Designing a nanobody against a Vagococcus DUF2187 protein

The target is a DUF2187 domain-containing protein from Vagococcus, and the sequence used here may be just one domain of it. The binder is a 126-residue nanobody.

Target sequence: MIGVNKDNVELGEKYNCKTSLLEREFSGTIIAKYENTCIVELLSCAFEDSQKALEYNNRFVIGFNDLA

Starting nanobody: QVQLVESGGGLVQAGDSLRLSCAASGRTSRLIATGWFRQALGKEREFVAVIDSRSGSTYYTDSVKGRFTISRDNAKNTVYLQMNSLKPEDTAVYYCARSTTAAGDYYYDPEIYNYWGQGTQVTVSS

The predicted pose of the binder on its target:
Amino acid sequence: MIGVNKDNVELGEKYNCKTSLLEREFSGTIIAKYENTCIVELLSCAFEDSQKALEYNNRFVIGFNDLA
Amino acid sequence: QVQLVESGGGLVQAGDSLRLSCAASGRTSRLIATGWFRQALGKEREFVAVIDSRSGSTYYTDSVKGRFTISRDNAKNTVYLQMNSLKPEDTAVYYCARSTTAAGDYYYDPEIYNYWGQGTQVTVSS
């Protein structure tokens, strides 16, 4: 199975994401792609993360290895 | 839009101190992180320091730890880099960069910063 990497990540597509800034994984869409990371706009997250996600503008820098 | 203006650079002797300022203007309410980067002649731009606007957490590249301090004045929308015990190898153009996106562990990557200043020259003579 081919994992998520720069070459197969597509702008506007939905991914499950991991970040140390939140308690749980969240779902979001890719709005920018860089060499080693991308910018993900949050679509949904666990209730315990919603206030913190809002304080972070619902946008996160996510490494390709943290997408699924 | 956000505009960033660095100031405070100059020519100093080894062992001296300087304080750089990064003033932000425009729609600044959503800024999360401010980083300082530097670029010496003929070298790649490198990470120096960052401060998170929410937590106040700071991180530094190893070569400046204990000598440089990043701080913030919320009332002035300004971030400072206090540079003590300057060395000739600190000579570079210093750039302020700010982000509206939460960087997590990627604070050292210049690509994640949305806004950049014009740079201020710091020259440290031996």

The site on the target includes strand residues Ile39 and Arg59 to Ile62, helical residues Glu55 and Tyr56, and loop residues Ser20, Leu21, Tyr34 to Thr37, Asn57, Gly63 and Asp66. The nanobody approaches it with its three binding loops, CDR1, CDR2 and CDR3. Numbering runs sequentially along each chain and follows no antibody scheme.

All the structures and outcomes here are computed, not measured. Each mutant is made from the best design so far and compared with it.

After Y106S, how well does the nanobody bind? Much less well, the prediction says. Tyr106, in CDR3, lies against the target's Thr37, Val61 and Gly63, and with serine there the model finds no convincing way to dock the binder. Serine keeps a hydroxyl but gives up the broad ring, which probably supplies the surface needed to cover this patch.

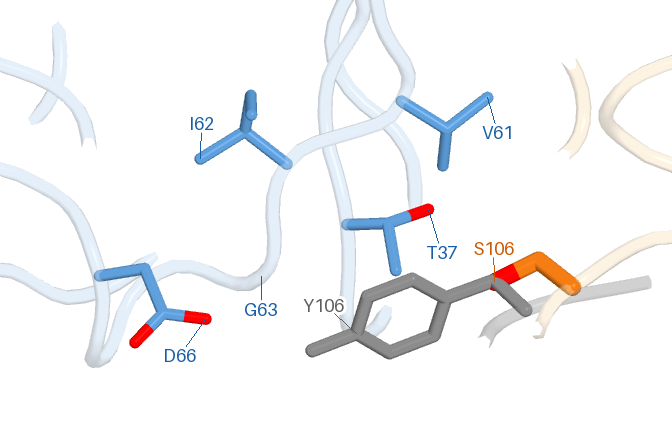
Y106S beside target residues Thr37, Val61, Ile62, Gly63 and Asp66, with the old side chain in gray, the new one in orange and the target's residues in blue. Only one of the repeated predictions is pictured each time, with dashes for its possible hydrogen bonds; some don't hold up in repeat predictions, and the text doesn't count them.

Should the D109Y mutant bind worse than the best design so far? No, it is predicted to bind better. Asp109 in CDR3 only grazes the target's Thr37, whereas tyrosine rests against both Asn36 and Thr37. Its neighbors gain hydrogen bonds too, Tyr106 to the target's Asp66 and Glu111 to the target's Asn36. The larger, less polar side chain seems to fill a gap and settle the loop around it. D109Y is carried forward.

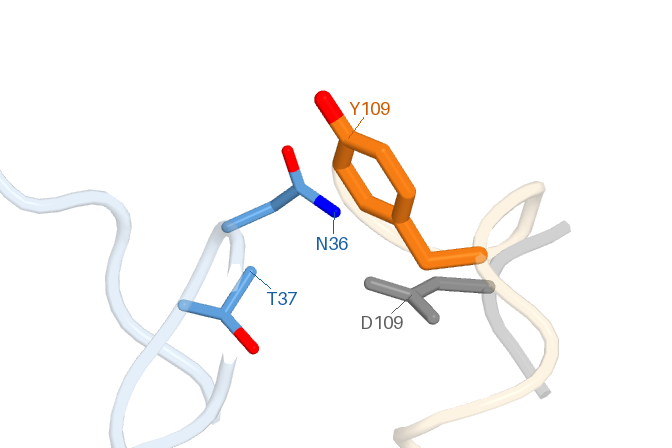
D109Y with the target's Asn36 and Thr37.

What does D52S do to predicted binding? Decline. Asp52 in CDR2 brushes the target's Tyr56, and serine makes no lasting contact. The binder's Thr101 picks up packing against the target's Phe60 and Val61, so the contacts do not readily explain the drop. Perhaps the aspartate helps shape its own loop.

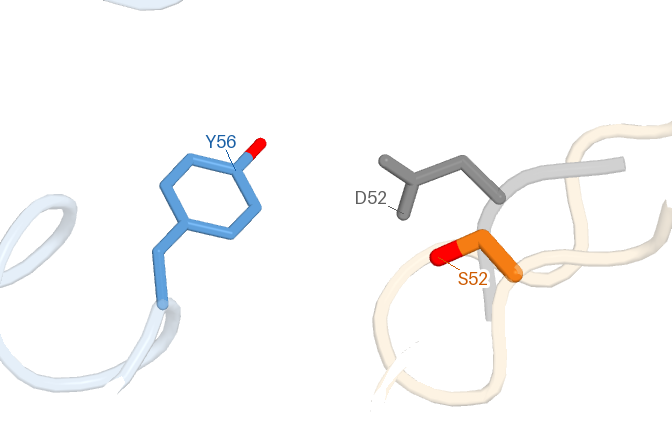
D52S with the target's Tyr56.

Would Y106H tighten or loosen the grip on the target? Loosen it sharply, in the model. By now Tyr106 packs against the target's Thr37, Val61, Ile62 and Gly63, and hydrogen bonds to Asp66 and the backbone of Gly63. With histidine, no reliable complex emerges. A ring alone is evidently not enough: histidine is shorter and more polar, and probably cannot match tyrosine's combination of packing and reach.

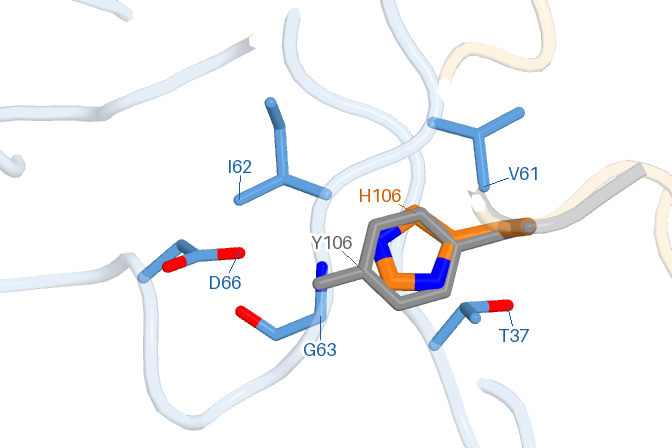
Y106H with the target's Thr37, Val61, Ile62, Gly63 and Asp66.

Is G104R a change that raises affinity? No, predicted affinity falls. Gly104 in CDR3 sits just within reach of the target's Leu21. Arginine packs against both Ser20 and Leu21, and the binder's Ala103 meets the target's Val61, but Glu111 loses its packing on the target's Asn36. Glycine allows backbone shapes that other residues resist, so adding a side chain may disturb the rest of the loop.

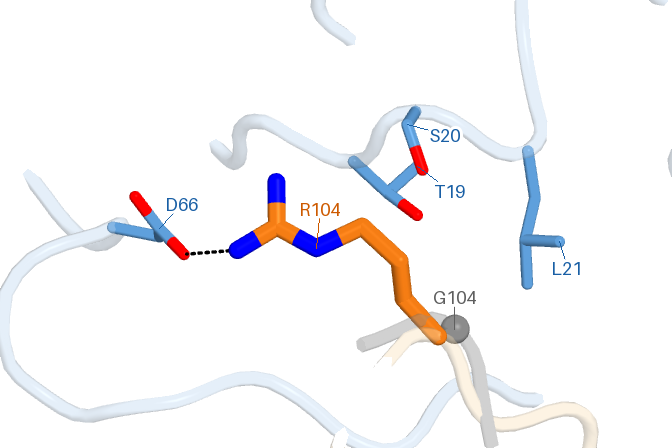
G104R with the target's Thr19, Ser20, Leu21 and Asp66.

How well does the binder do after G104F? Probably less well than before. Phenylalanine packs on the target's Leu21, a natural hydrophobic pairing that glycine cannot offer. Yet the same shifts follow as with arginine, with Ala103 gaining the target's Val61 and Glu111 no longer packing on Asn36. Since a neutral ring also costs something, charge is unlikely to be the main problem.

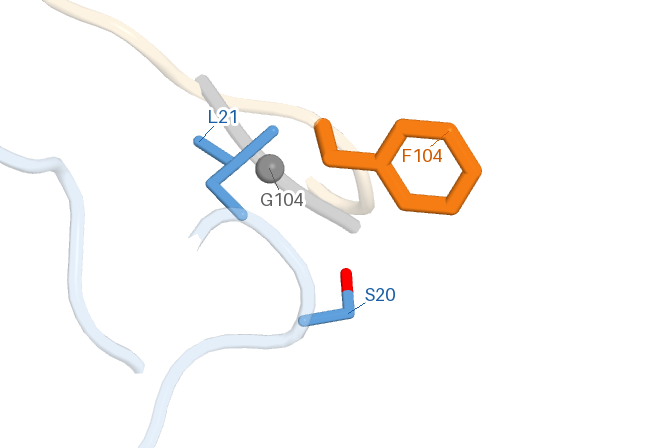
G104F with the target's Ser20 and Leu21.

Should the Y109S mutant bind worse than the best design so far? Yes, it is expected to. Serine does not hold the contact that Tyr109 makes with the target's Asn36 and Thr37. Hydrogen bonds also vanish from the binder's Asp105 to Ser20, Tyr106 to Asp66, and Glu111 to the Asn36 backbone, while Arg54 gains packing on the target's Glu55. Like the original aspartate, serine looks too small and polar for this spot.

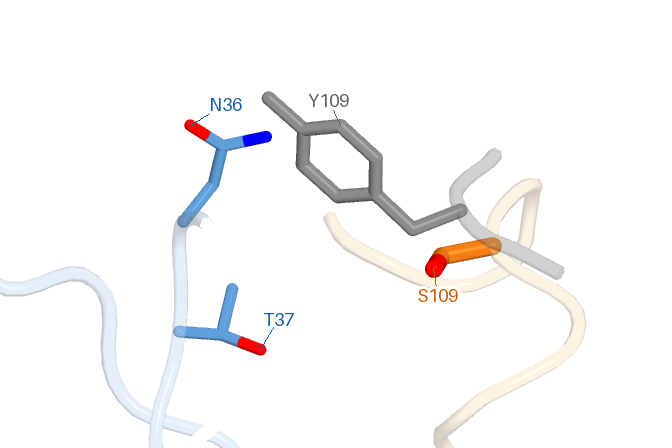
Y109S with the target's Asn36 and Thr37.

What verdict sums up the modelled effect of E111W on binding? Decline. Glu111 in CDR3 packs on the target's Tyr34 and Asn36, and hydrogen bonds to both the side chains and backbone of Asn36 and Thr37. Tryptophan packs on Tyr34 and Ile39 but makes none of those bonds. The binder's Thr101 and Ala103 gain some packing, while Asp105 and Tyr106 lose hydrogen bonds and Tyr109 slips off the target's Asn36. Hydrophobic surface seems a poor exchange for a carboxylate that suits this polar loop.

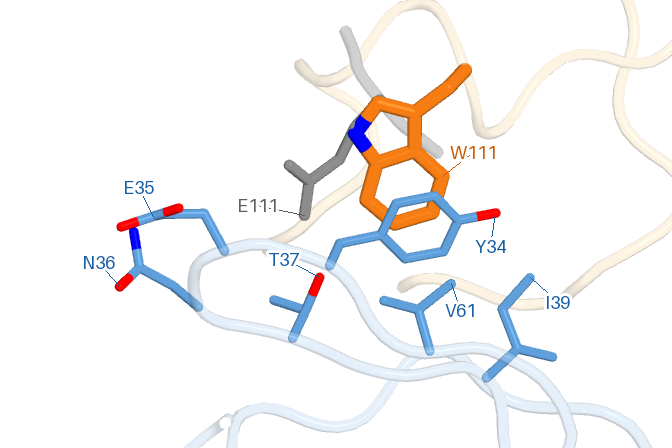
E111W with the target's Tyr34, Glu35, Asn36, Thr37, Ile39 and Val61.

Would A102Y tighten or loosen the grip? It is predicted to loosen it greatly. Ala102 in CDR3 sits against the target's Tyr56, and with tyrosine in its place the binder has no dependable docked position. In the starting design, this alanine also forms backbone-to-backbone hydrogen bonds with the target's Arg59 and Val61. A main chain that comes so close to the target likely leaves no room for a large ring.

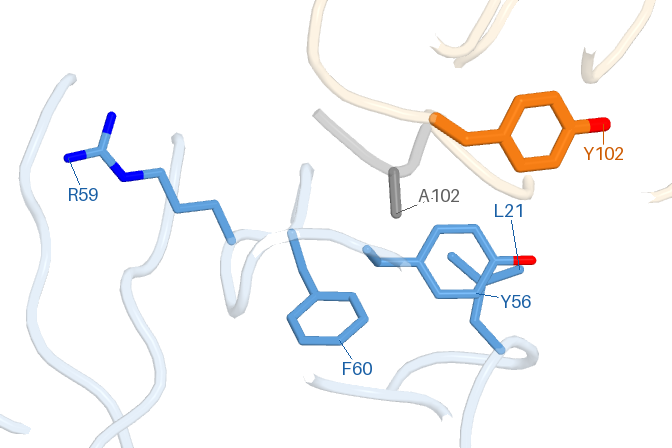
A102Y with the target's Leu21, Tyr56, Arg59 and Phe60.

Does E111R bring a gain in affinity? No, computed affinity drops steeply. Where glutamate hydrogen bonds to the target's Asn36 and Thr37, arginine leaves the model unable to place the binder with confidence. It reverses the charge and replaces a hydrogen bond acceptor with a donor. Together with the tryptophan mutant, this suggests that the target's loop needs an acceptor here.

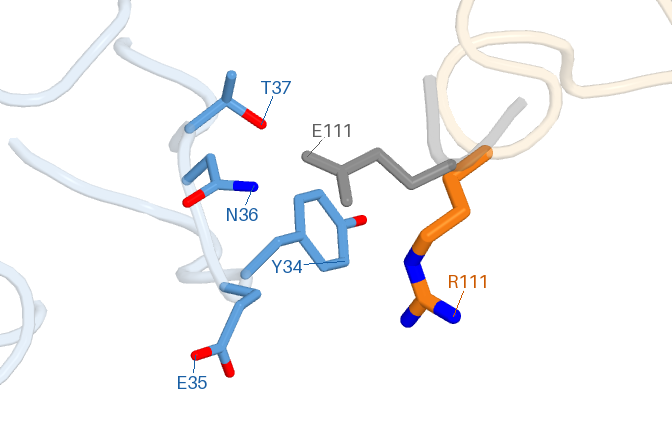
E111R with the target's Tyr34, Glu35, Asn36 and Thr37.

After I32L, how well does the nanobody bind? Probably much better than before. Both isoleucine and leucine at this CDR1 position pack on the target's Tyr56. The new contacts are elsewhere: the binder's Arg54 packs on Glu55, and Thr101 on Phe60 and Val61. Leucine branches farther from the backbone, which may let the loops seat more snugly. Similar contacts appeared in weaker mutants, though, so they do not fully explain the gain. I32L is kept alongside D109Y.

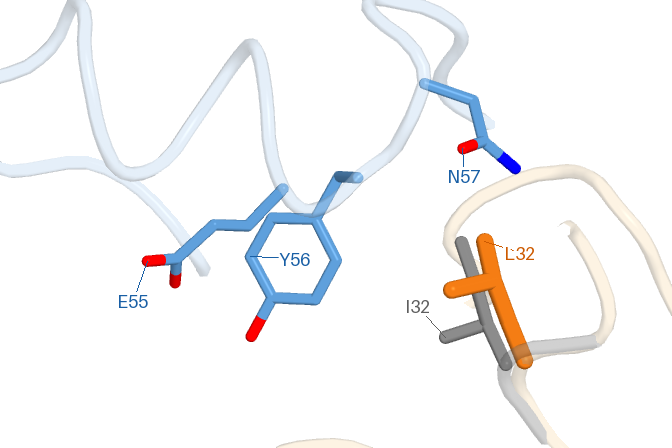
I32L with the target's Glu55, Tyr56 and Asn57.

Should the R30L mutant bind worse than the best design so far? Yes, according to the prediction. Arg30 in CDR1 packs on the target's Asn57 and hydrogen bonds to it through the backbone. Leucine keeps the bond but loses the packing. The binder's Leu32 now reaches Asn57, while Arg54 stops packing on the target's Glu55. A long side chain with a polar tip seems to suit this polar spot better than a short, greasy one.

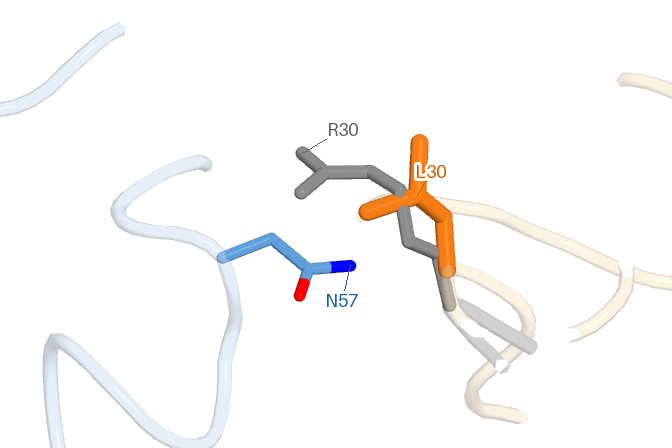
R30L with the target's Asn57.

What is the predicted consequence of D105A? Decline, and a large one. Asp105 in CDR3 makes only glancing contact with the target's Ser20 in this design, and alanine has no steady contact at all. Farther along the loop, however, Glu111 loses its hydrogen bonds and packing with the target's Asn36. The aspartate may hold CDR3 in shape, which would make it matter more than its own contact suggests.

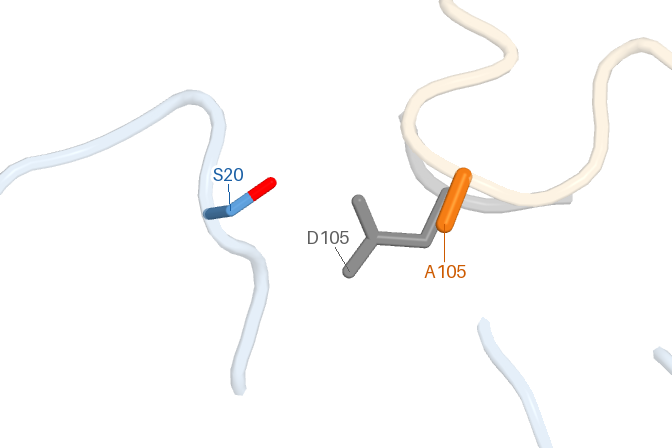
D105A with the target's Ser20.

Would G104L tighten or loosen the grip? Loosen it, and by a lot in the model. Glycine hardly meets the target's Leu21, and although leucine might seem a good partner for it, no credible bound arrangement results. Every replacement tried here does worse, consistent with a need for glycine's flexibility or small size. The contacts do not say why leucine fares worst.

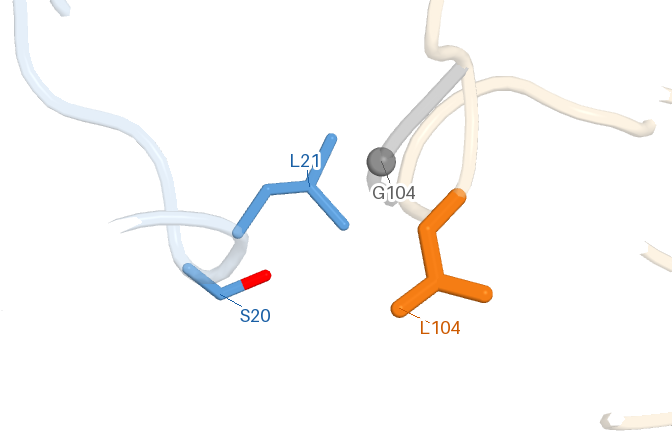
G104L with the target's Ser20 and Leu21.

Is T101Y a change that raises affinity? Yes, predicted affinity improves. Thr101 in CDR3 packs on the target's Ile39, Arg59, Phe60 and Val61, whereas tyrosine touches only Ile39 and Arg59. A ring can lie broadly against isoleucine and the long arm of arginine, so the quality of that packing may outweigh the contacts given up. T101Y joins the earlier changes.

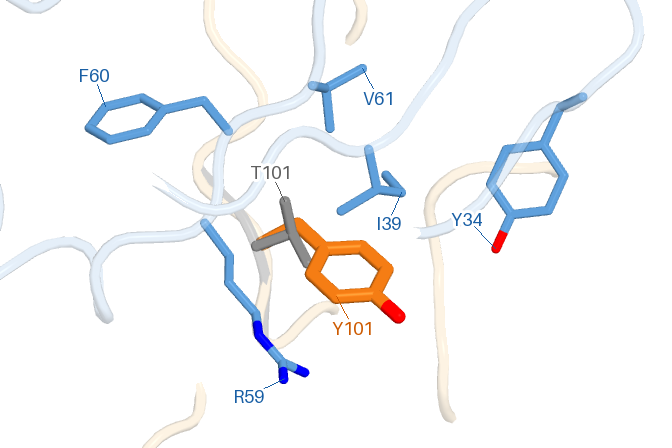
T101Y with the target's Tyr34, Ile39, Arg59, Phe60 and Val61.

How well does the binder do after Y109L? Probably about as well as before. Leucine only skims the target's Asn36 and Thr37, where tyrosine packs against them, and the binder's Tyr106 loses its hydrogen bond to the target's Asp66. That bond therefore seems dispensable here. Given the poorer showing of aspartate and serine, position 109 may need hydrophobic bulk more than a ring as such. Tyrosine stays.

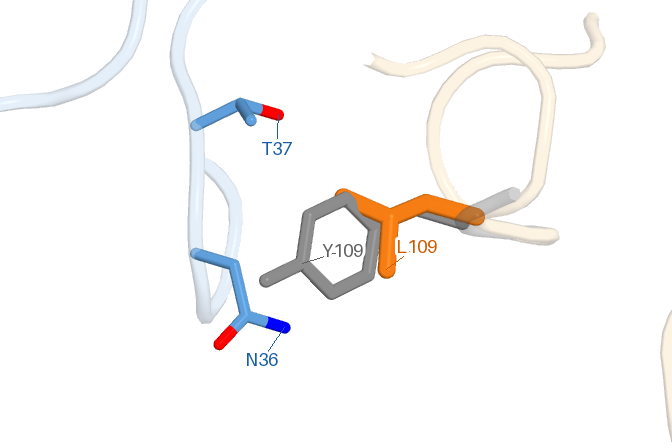
Y109L with the target's Asn36 and Thr37.

The best design overall carries I32L, T101Y and D109Y. It is predicted to bind far better than the starting nanobody, and its interface is modelled with confidence.

Final sequence: QVQLVESGGGLVQAGDSLRLSCAASGRTSRLLATGWFRQALGKEREFVAVIDSRSGSTYYTDSVKGRFTISRDNAKNTVYLQMNSLKPEDTAVYYCARSTYAAGDYYYYPEIYNYWGQGTQVTVSS

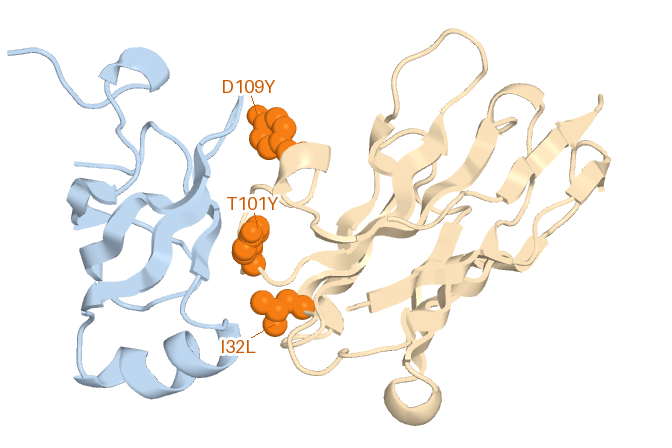
The final complex, with the target in pale blue, the binder in pale orange and the side chains that differ from the start as orange spheres.

The predictions favor a binder whose CDR3 carries most of the interface. They want a small residue at 102, where the backbone pairs with the target's Arg59 and Val61, tyrosine at 106 over Thr37 and Val61 to Gly63, and glutamate at 111 to hydrogen bond with Asn36 and Thr37. Around these, they favor tyrosine at 101 against the target's Ile39 and Arg59, and tyrosine or leucine at 109. In CDR1, leucine at 32 suits the target's Tyr56 and arginine at 30 suits Asn57.

The same predictions argue against bulk at 102, a smaller side chain at 106, a small polar one at 109, and a positive or large aromatic one at 111. They also favor keeping the binder's Asp52, Gly104 and Asp105, which have little contact with the target but may give the loops the shape it needs.